# Editing a nanobody against a Micromonosporaceae response regulator

The target is a response regulator from Micromonosporaceae, possibly one domain of it.

Target sequence: MALIMVVDDDVDVRDLIELTLRTDGHDVLSANDAPEALTAMRENQPDLLVTDQMMPGMTGLELIRAMREDHTIAEIPVILLTGADKHRDLFSVDRWLEKPFSPARLRSHVQALLNRSASHRS

Starting nanobody, numbered sequentially along the chain: QVQLVESGGGLVQAGGSLRLSCAASGRTLSSNSVGWFRQAPGKERESVAAIRGSRGRTHYADSVKGRFTISRDNSKNTVYLQMNSLKPEDTAVYYCAAPESPYLMGESDFAYWGQGTQVTVSS

Structure prediction before any mutation:
């Protein structure tokens, strides 16, 4: 149904997200850090990014900034996984998902953002 | 040389509505981003709503979600903020702003600012 980029240095969280999304019929690209994710997004043009905030090296918000500086991937919507409430960068993130989260919460945010992309068709 | 001009502010009773406009010159808004911010006396400026990029994805602060709607009219190169169910705590100077780089929406990325329009909500 969609191609989704998932970025988290925690393999258990990444595996849970991947399983949840594949069970819903999506294809998944996975990365354990932001540079790997940027390379994959530039090559594959995913429909959605799900990224953790707290990663070694580049944070999720820094990944989002780098993505938006590249016009070929700048429009990709983003879900940010965080352990904290929303912050001063409110406009940088399309959906905030607080950890810990249920598969149902993740699924709901994904569907909301993919439905918005489908409205572009006409 | 980008200029942004806000209009539509004023005095309104609680529960009322206002529509703010942000008209741009020197830049086409159709594939760019615009944010609305507000600042009440003695408080820090805060994010209210934004519309991003050519796809027009929208963002809202929790305090205004469901009451405010941001939209864009490309034929008029104008972004609107429809404010419904206004409360006294919505009283502030409202600013529209645009980033230098069209998709960067961090707090420090907004380089072009209007002069602001006062919204006053009386109880």
């Amino acid at each position: 149904m969609a191609l989704i980029m998932v970025v988290d240095d925690d393999v258990d969280v990444r595996d849970l997200i991947e399983l949840t999304l594949r069970t819903d019929g999506h294809d998944v690209l996975s990365a354990n850090d932001a540079p790997e994710a940027l390379t994959a997004m530039r090559e594959n043009q995913p429909d959605l990014l799900v990224t953790d905030q707290m990663m070694p090296g580049m944070t999720g918000l820094e990944l989002i900034r780098a993505m938006r500086e590249d016009h070929t991937i700048a429009e990709i919507p983003v879900i940010l996984l965080t352990g904290a409430d929303k912050h001063r960068d409110l406009f940088s993130v399309d959906r905030w998902l607080e950890k810990p989260f249920s598969p149902a919460r993740l699924r709901s945010h994904v569907q909301a953002l993919l439905n918005r992309s489908a409205s572009h068709r006409s | 040389q980008v200029q942004l001009v806000e209009s539509g502010g004023g005095l309104v009773q609680a529960g009322g509505s206002l529509r703010l406009s942000c008209a741009a010159s020197g830049r086409t808004l159709s594939s760019n981003s615009v944010g609305w911010f507000r600042q009440a006396p003695g408080k820090e400026r805060e994010s209210v709503a934004a519309i991003r990029g050519s796809r027009g994805r929208t963002h809202y602060a929790d305090s205004v979600k469901g009451r405010f709607t941001i939209s864009r009219d490309n034929s008029k190169n104008t972004v609107y903020l429809q404010m419904n169910s206004l409360k006294p705590e919505d009283t502030a100077v409202y600013y529209c702003a645009a980033p230098e780089s069209p998709y960067l929406m961090g707090e420090s990325d907004f380089a072009y600012w209007g002069q602001g329009t006062q919204v006053t909500v009386s109880s």

All structures and binding outcomes here come from computation, not from measurement.

## Trial 1: p.Arg55Trp and p.Asp109Glu

With the starting nanobody as the baseline, what do an aromatic ring in CDR2 and a longer acid in CDR3 do?

Result: The variant comes out behind in the prediction. The binder's Arg55 rests against target Glu75 and forms a backbone hydrogen bond with target His120, whereas tryptophan only leans on His120. Glu109 keeps the aspartate's salt bridge to target Arg65, so position 55 is the likelier source of the cost.

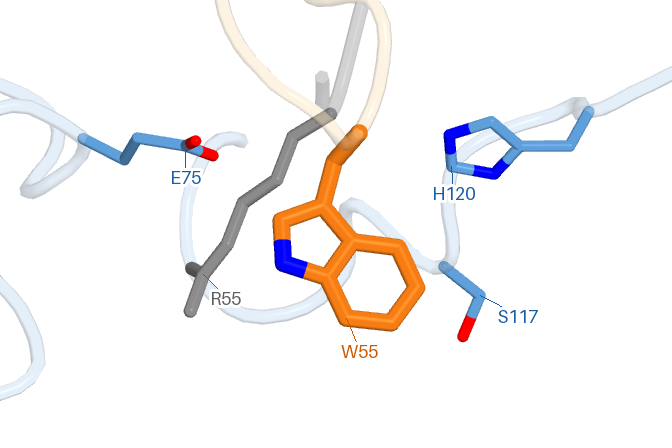
Edit p.Arg55Trp near target Glu75, Ser117 and His120, with the old side chain gray, the new one orange and target residues blue. Throughout, dashed lines are the polar contacts of just the one model drawn; the discussion ignores those that don't recur across predictions.

## Trial 2: p.Arg52Tyr and p.Glu107Trp

How does the design fare when aromatics replace charged residues in CDR2 and CDR3?

Result: Computed binding goes down sharply, and the variant cannot be placed reliably on the target. In the baseline, Arg52 forms a salt bridge with target Asp94 and lies against the like-charged target Arg68, while Glu107 makes a backbone hydrogen bond with target Asp89. Tyrosine cannot form that bridge, though the tryptophan's bulk may also matter.

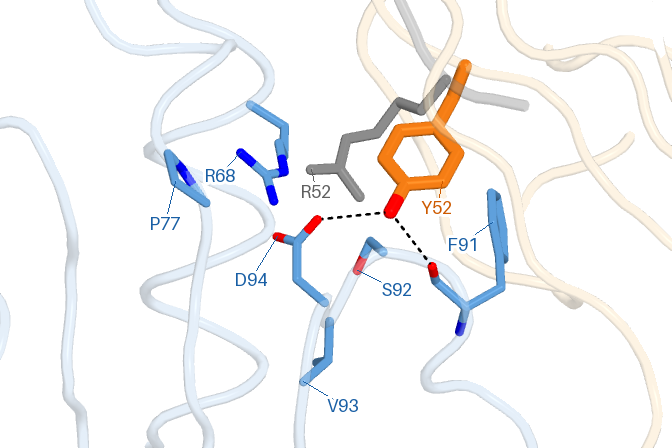
Edit p.Arg52Tyr with target Arg68, Phe91 and Asp94.

## Trial 3: p.Arg55Gly and p.Arg57Ser

What happens when these CDR2 arginines become small and neutral?

Result: The calculation strongly disfavors the pair. The binder's Arg57 lies on target Pro77 and hydrogen-bonds to Ser117, close to the like charge of Arg116. Ser57 bonds to target Asp94 instead, and Gly55 has only a backbone bond to target Glu75. Binder Thr58 gains a backbone bond to Arg116, but binder Tyr103 loses its hydrogen bond to Glu75. The new polar contacts apparently cannot repay the lost packing.

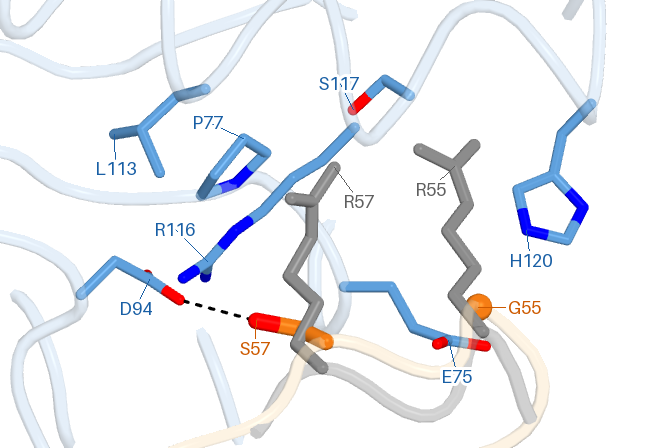
Edits p.Arg55Gly and p.Arg57Ser with target Glu75, Pro77 and Asp94.

## Trial 4: p.Thr58Phe and p.Asp109Trp

What is the effect of large rings at CDR2 position 58 and CDR3 position 109?

Result: This variant comes out far behind in the prediction, with no dependable binding geometry. The baseline's Thr58 hydrogen-bonds to target Arg116, and its Asp109 pairs with target Arg65. Both edits remove a polar partner for an arginine, so either could be responsible.

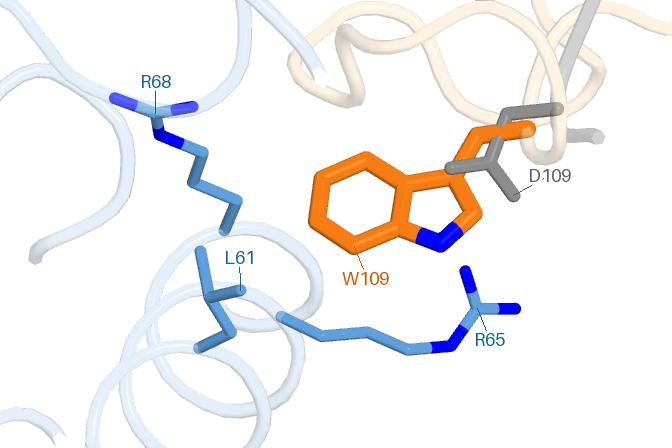
Edit p.Asp109Trp with target Leu61, Arg65 and Arg68.

## Trial 5: p.Arg52Leu and p.Arg55Gln

How does CDR2 respond to leucine and glutamine in place of arginines?

Result: Computed binding goes down steeply, and the complex is too uncertain to describe. Leucine cannot reproduce Arg52's salt bridge to target Asp94, and glutamine removes the charge that Arg55 holds beside target Glu75. Losing the bridge is a plausible cause shared with trial 2.

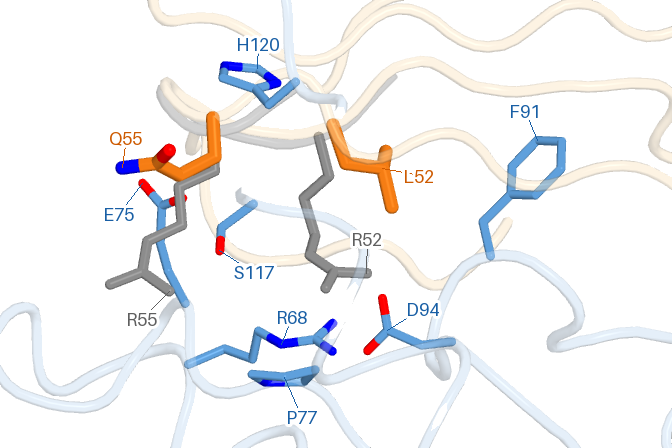
Edits p.Arg52Leu and p.Arg55Gln with target Arg68, Glu75 and Asp94.

## Trial 6: p.Gly53Leu and p.Tyr103Phe

What follows from adding a side chain in CDR2 and removing a hydroxyl in CDR3?

Result: The calculation disfavors these edits. Phe103 still covers target Arg68, Ala74 and Glu75, but lacks the tyrosine's hydrogen bond to Glu75. Gly53 grazes Glu75, while Leu53 finds no lasting partner.

The binder's CDR2 also rearranges. Arg57 moves away from target Arg116, bonds to the Glu75 backbone and takes over the Asp94 salt bridge from Arg52, while Ser54 loses its backbone bond to Glu75. The cost could lie in either loop.

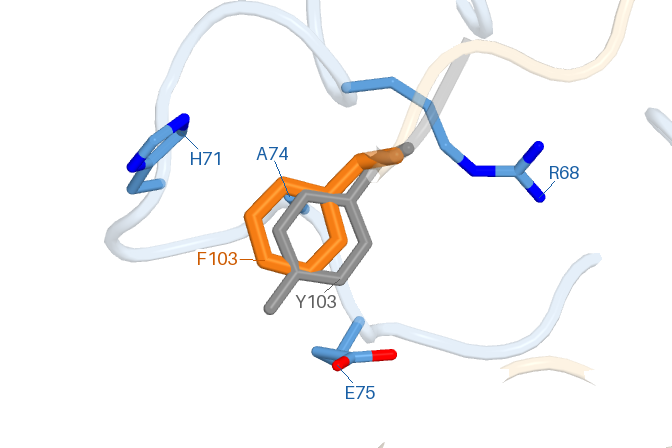
Edit p.Tyr103Phe with target Arg68, Ala74 and Glu75.

## Trial 7: p.Leu104Val and p.Asp109Tyr

How does CDR3 do with a shorter hydrophobic residue and a ring in place of an acid?

Result: The design falls far behind in the prediction and has no trustworthy placement. The baseline's Leu104 nestles against the target's helical Arg65, Arg68 and Glu69, which valine may reach less well. Tyrosine also gives up Asp109's salt bridge to Arg65.

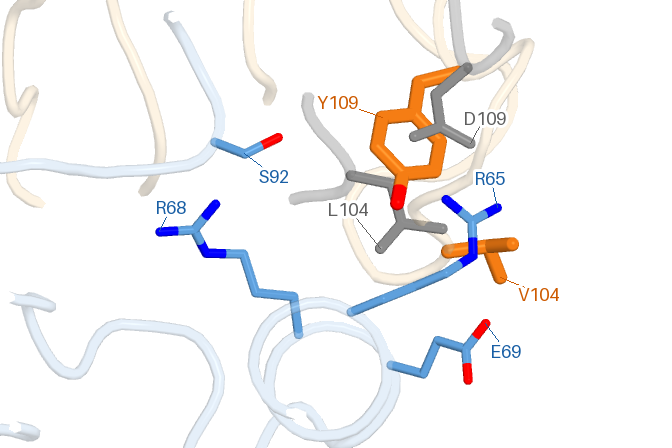
Edits p.Leu104Val and p.Asp109Tyr, laid onto the earlier design's pose, with target Arg65, Arg68 and Glu69.

## Trial 8: p.Arg57Ile and p.His59Ser

What do a branched hydrophobic residue and a small polar one do in CDR2?

Result: The variant comes out ahead in the prediction, and both edits enter the baseline. Ile57 sits against target Pro77 and Asp94, giving up the arginine's bond to Ser117 but also its like-charge encounter with Arg116. Ser59 touches target Phe91, as histidine does.

Binder Arg52 gains a hydrogen bond to the target's Ala74 backbone, and binder Thr58 gains a backbone bond with target Arg95, although Arg55 leaves Glu75. Keeping the Pro77 packing without the repulsion may explain the gain, but neither edit is tested alone.

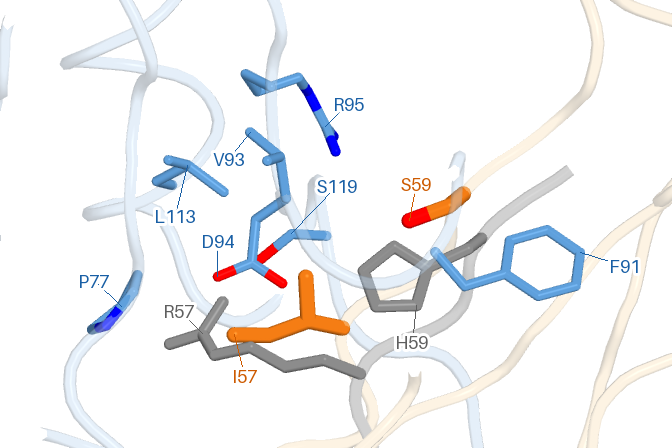
Edits p.Arg57Ile and p.His59Ser with target Pro77, Phe91 and Asp94.

## Trial 9: p.Ile57Ser and p.Ser59His

What if CDR2 takes serine at 57 and returns to histidine at 59?

Result: Computed binding goes down. Ser57 leaves target Pro77 and only brushes Asp94 and His120. His59 keeps the contact with target Phe91, adds Asp94 and bonds to the Val93 backbone, while binder Arg55 returns to target Glu75. However, the bonds that binder Arg52 and Thr58 gain in trial 8 disappear. Those losses and the uncovered proline seem to outweigh the additions.

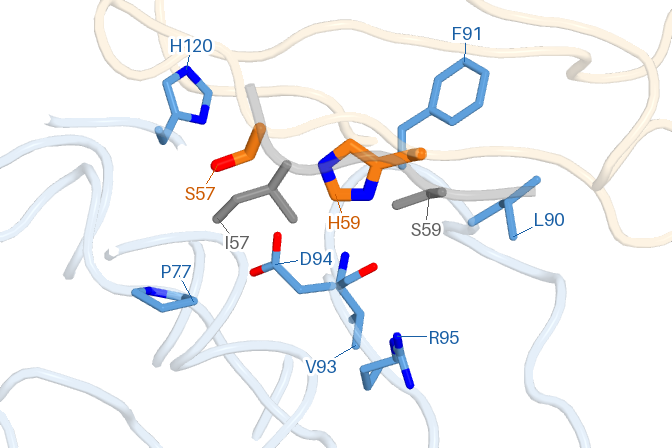
Edits p.Ile57Ser and p.Ser59His with target Pro77, Phe91, Val93 and Asp94.

## Trial 10: p.Gly53Asn and p.Ile57Asp

How do an amide at 53 and an acid at 57 suit CDR2?

Result: The pair is heavily disfavored by the calculation. Asn53 meets target Glu75 more fully than glycine, and binder Arg55 bonds to that residue's backbone. Asp57 forms a salt bridge with target Arg116, but leaves Pro77 and sits near the negative Asp94. Binder Arg52 loses target Arg68 and Ala74, and binder Thr58 loses target Arg95. Between oppositely charged target residues, either charge at 57 probably brings some repulsion.

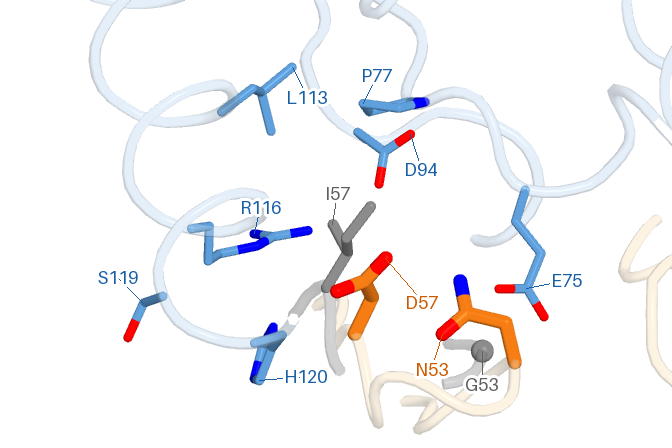
Edits p.Gly53Asn and p.Ile57Asp with target Glu75, Pro77, Asp94 and Arg116.

## Trial 11: p.Leu29Ile and p.Arg55Asn

What comes of an isomer swap in CDR1 and a short amide in CDR2?

Result: Computed binding goes up, and the baseline takes on both edits. The binder's Arg55, which now lies on target Pro77, gives way to an asparagine nestled against target Ser117 and His120. Neither leucine nor isoleucine at 29 holds a target contact. Asn55 is therefore the likelier contributor, perhaps because a compact amide fits this polar patch, though an indirect effect of Ile29 is possible.

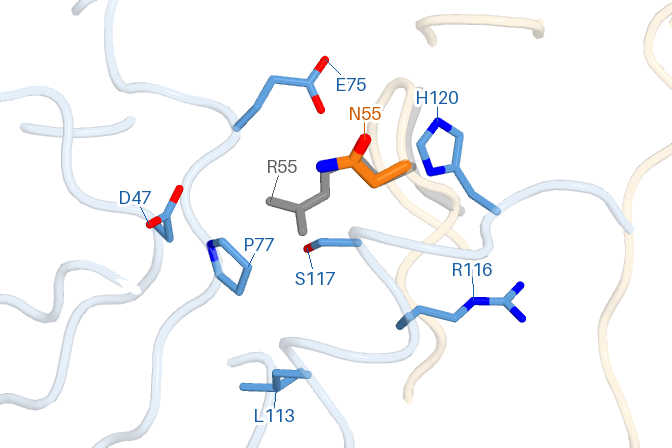
Edit p.Arg55Asn with target Pro77, Ser117 and His120.

## Trial 12: p.Gly56Ala and p.Ser101Asn

What difference do slightly larger residues make in CDR2 and CDR3?

Result: The variant comes out about level in the prediction, so the baseline stands. Ala56 keeps the glycine's backbone hydrogen bond to target Arg116. Ser101 has no regular partner and Asn101 only skims target Arg68, leaving the interface much as it is.

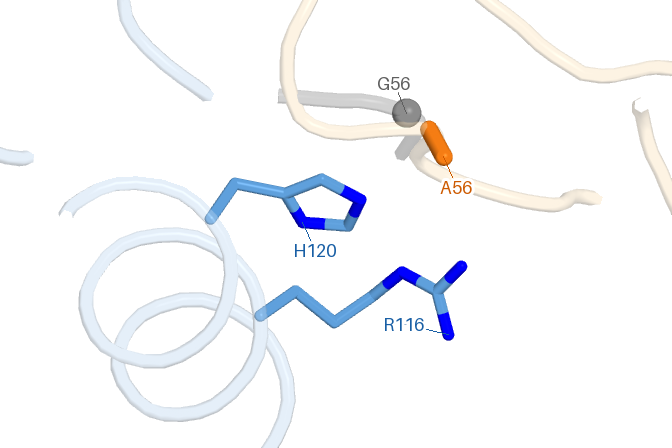
Edit p.Gly56Ala with target Arg116 and His120.

## Trial 13: p.Ser54Ile and p.Gly56Asn

What happens with isoleucine and asparagine on either side of CDR2's Asn55?

Result: The calculation disfavors this design by a wide margin. Ile54 keeps the backbone bond to target Glu75 but cannot make the serine's side-chain bond. Asn56 loses the backbone bond to target Arg116 and hardly reaches it, and binder Ser59 slips off target Phe91. Since alanine is tolerated at 56, the trouble may be asparagine's greater size, the missing hydroxyl at 54, or both.

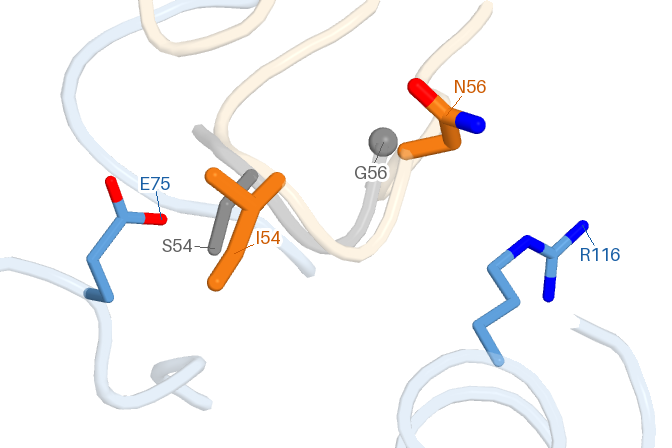
Edits p.Ser54Ile and p.Gly56Asn with target Glu75 and Arg116.

## Trial 14: p.Asn55Ser and p.Asp109Trp

How does a smaller polar residue in CDR2 combine with tryptophan in CDR3?

Result: Computed binding goes down a long way, and no credible arrangement emerges. Serine may reach target Ser117 and His120 less well than Asn55, and tryptophan cannot replace Asp109's salt bridge to target Arg65. The resemblance to trials 4 and 7 casts suspicion on a ring at 109.

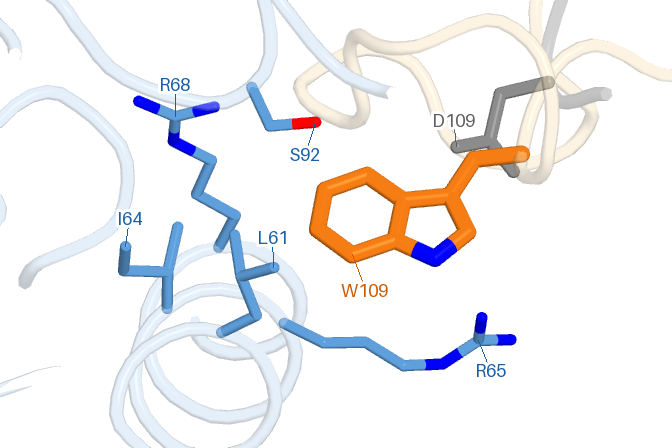
Edit p.Asp109Trp with target Leu61, Arg65 and Arg68.

## Trial 15: p.Arg52Lys and p.Phe110Pro

What do a different positive residue in CDR2 and a proline in CDR3 bring?

Result: The variant comes out far behind in the prediction, and the nanobody shifts on the target. Lys52 keeps the Asp94 salt bridge but trades target Arg68 for Phe91, and bonds to the backbone of Leu90 and Val93 instead of Ala74 and Ile76. Pro110 still touches Phe91.

Binder Ser47 and Ser59 leave Phe91, and Asn55 leaves Ser117, while Ser54, Ile57 and Ser59 find target His120, Leu113 and Leu90, respectively. Charge alone at 52 may be insufficient, or proline may distort CDR3.

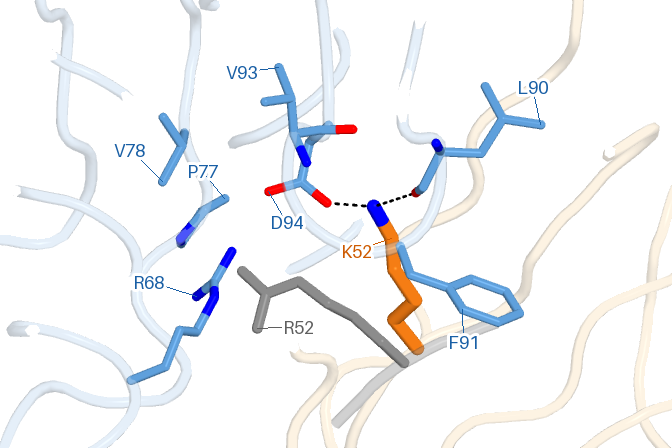
Edit p.Arg52Lys with target Arg68, Leu90, Phe91, Val93 and Asp94.

## Trial 16: p.Glu100Arg and p.Ser101Asn

What is the effect of a charge reversal and an added amide in CDR3?

Result: Computed binding is essentially unchanged, and neither edit is kept. These binder positions make no sustained contact with the target before or after, which probably explains their tolerance.

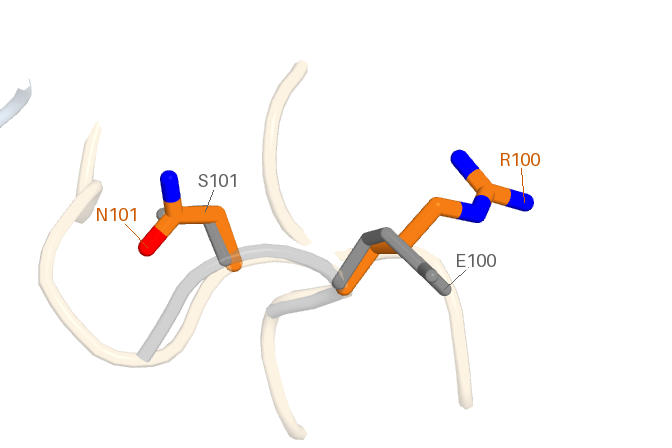
Edits p.Glu100Arg and p.Ser101Asn, with no target residue close enough to be drawn.

## Trial 17: p.Asn55Gly and p.Ile57Ser

How does this baseline respond to smaller residues at CDR2 positions 55 and 57?

Result: The calculation strongly disfavors the variant and leaves its placement unresolved. The edits remove the side chain that meets target Ser117 and His120 and shrink the one that meets Pro77 and Asp94. As with the same residues in trial 3, too little packing is the likely problem.

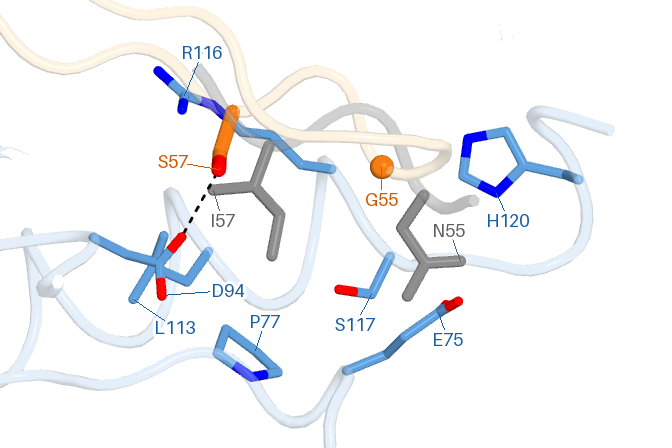
Edits p.Asn55Gly and p.Ile57Ser with target Pro77, Asp94, Ser117 and His120.

## The resulting design

The best design overall comes from trial 11 and carries p.Leu29Ile, p.Arg55Asn, p.Arg57Ile and p.His59Ser. It comes out ahead of the start in the prediction, with moderate confidence in its modelled interface.

Final sequence: QVQLVESGGGLVQAGGSLRLSCAASGRTISSNSVGWFRQAPGKERESVAAIRGSNGITSYADSVKGRFTISRDNSKNTVYLQMNSLKPEDTAVYYCAAPESPYLMGESDFAYWGQGTQVTVSS

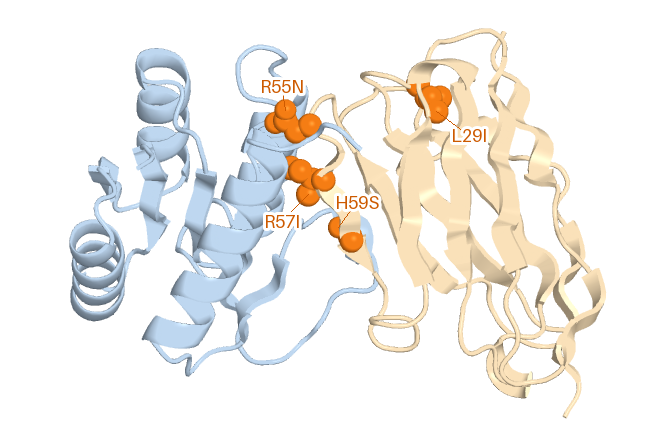
The whole final complex, with the target pale blue, the binder pale orange and side chains that differ from the start as orange spheres.

## What this target wants from a binder

Because every trial pairs edits, preferences at single positions are inferences.

The modelled interface surrounds target Phe91 with binder Phe37, Ser47, Ala50, Ser59, Met105 and Phe110. Binder Tyr103 and Leu104 cover the region around target Arg68, and binder Asp62 pairs with target Lys86. The predictions favor keeping this arrangement, with an acid at 109 for target Arg65.

In CDR2, they favor arginine at 52 for target Asp94 and the nearby backbone, and serine at 54 for target Glu75. They also favor a compact amide at 55 against target Ser117 and His120, glycine or alanine at 56 beside target Arg116, and an uncharged, hydrophobic residue at 57 over target Pro77, together with serine at 59. Binder positions 100 and 101 appear permissive.

The predictions disfavor designs that replace Arg52, put a ring at 109, enlarge Gly53, remove the hydroxyl at 54, or place serine or aspartate at 57. A new hydrogen bond or salt bridge does not appear to compensate for packing lost at Pro77.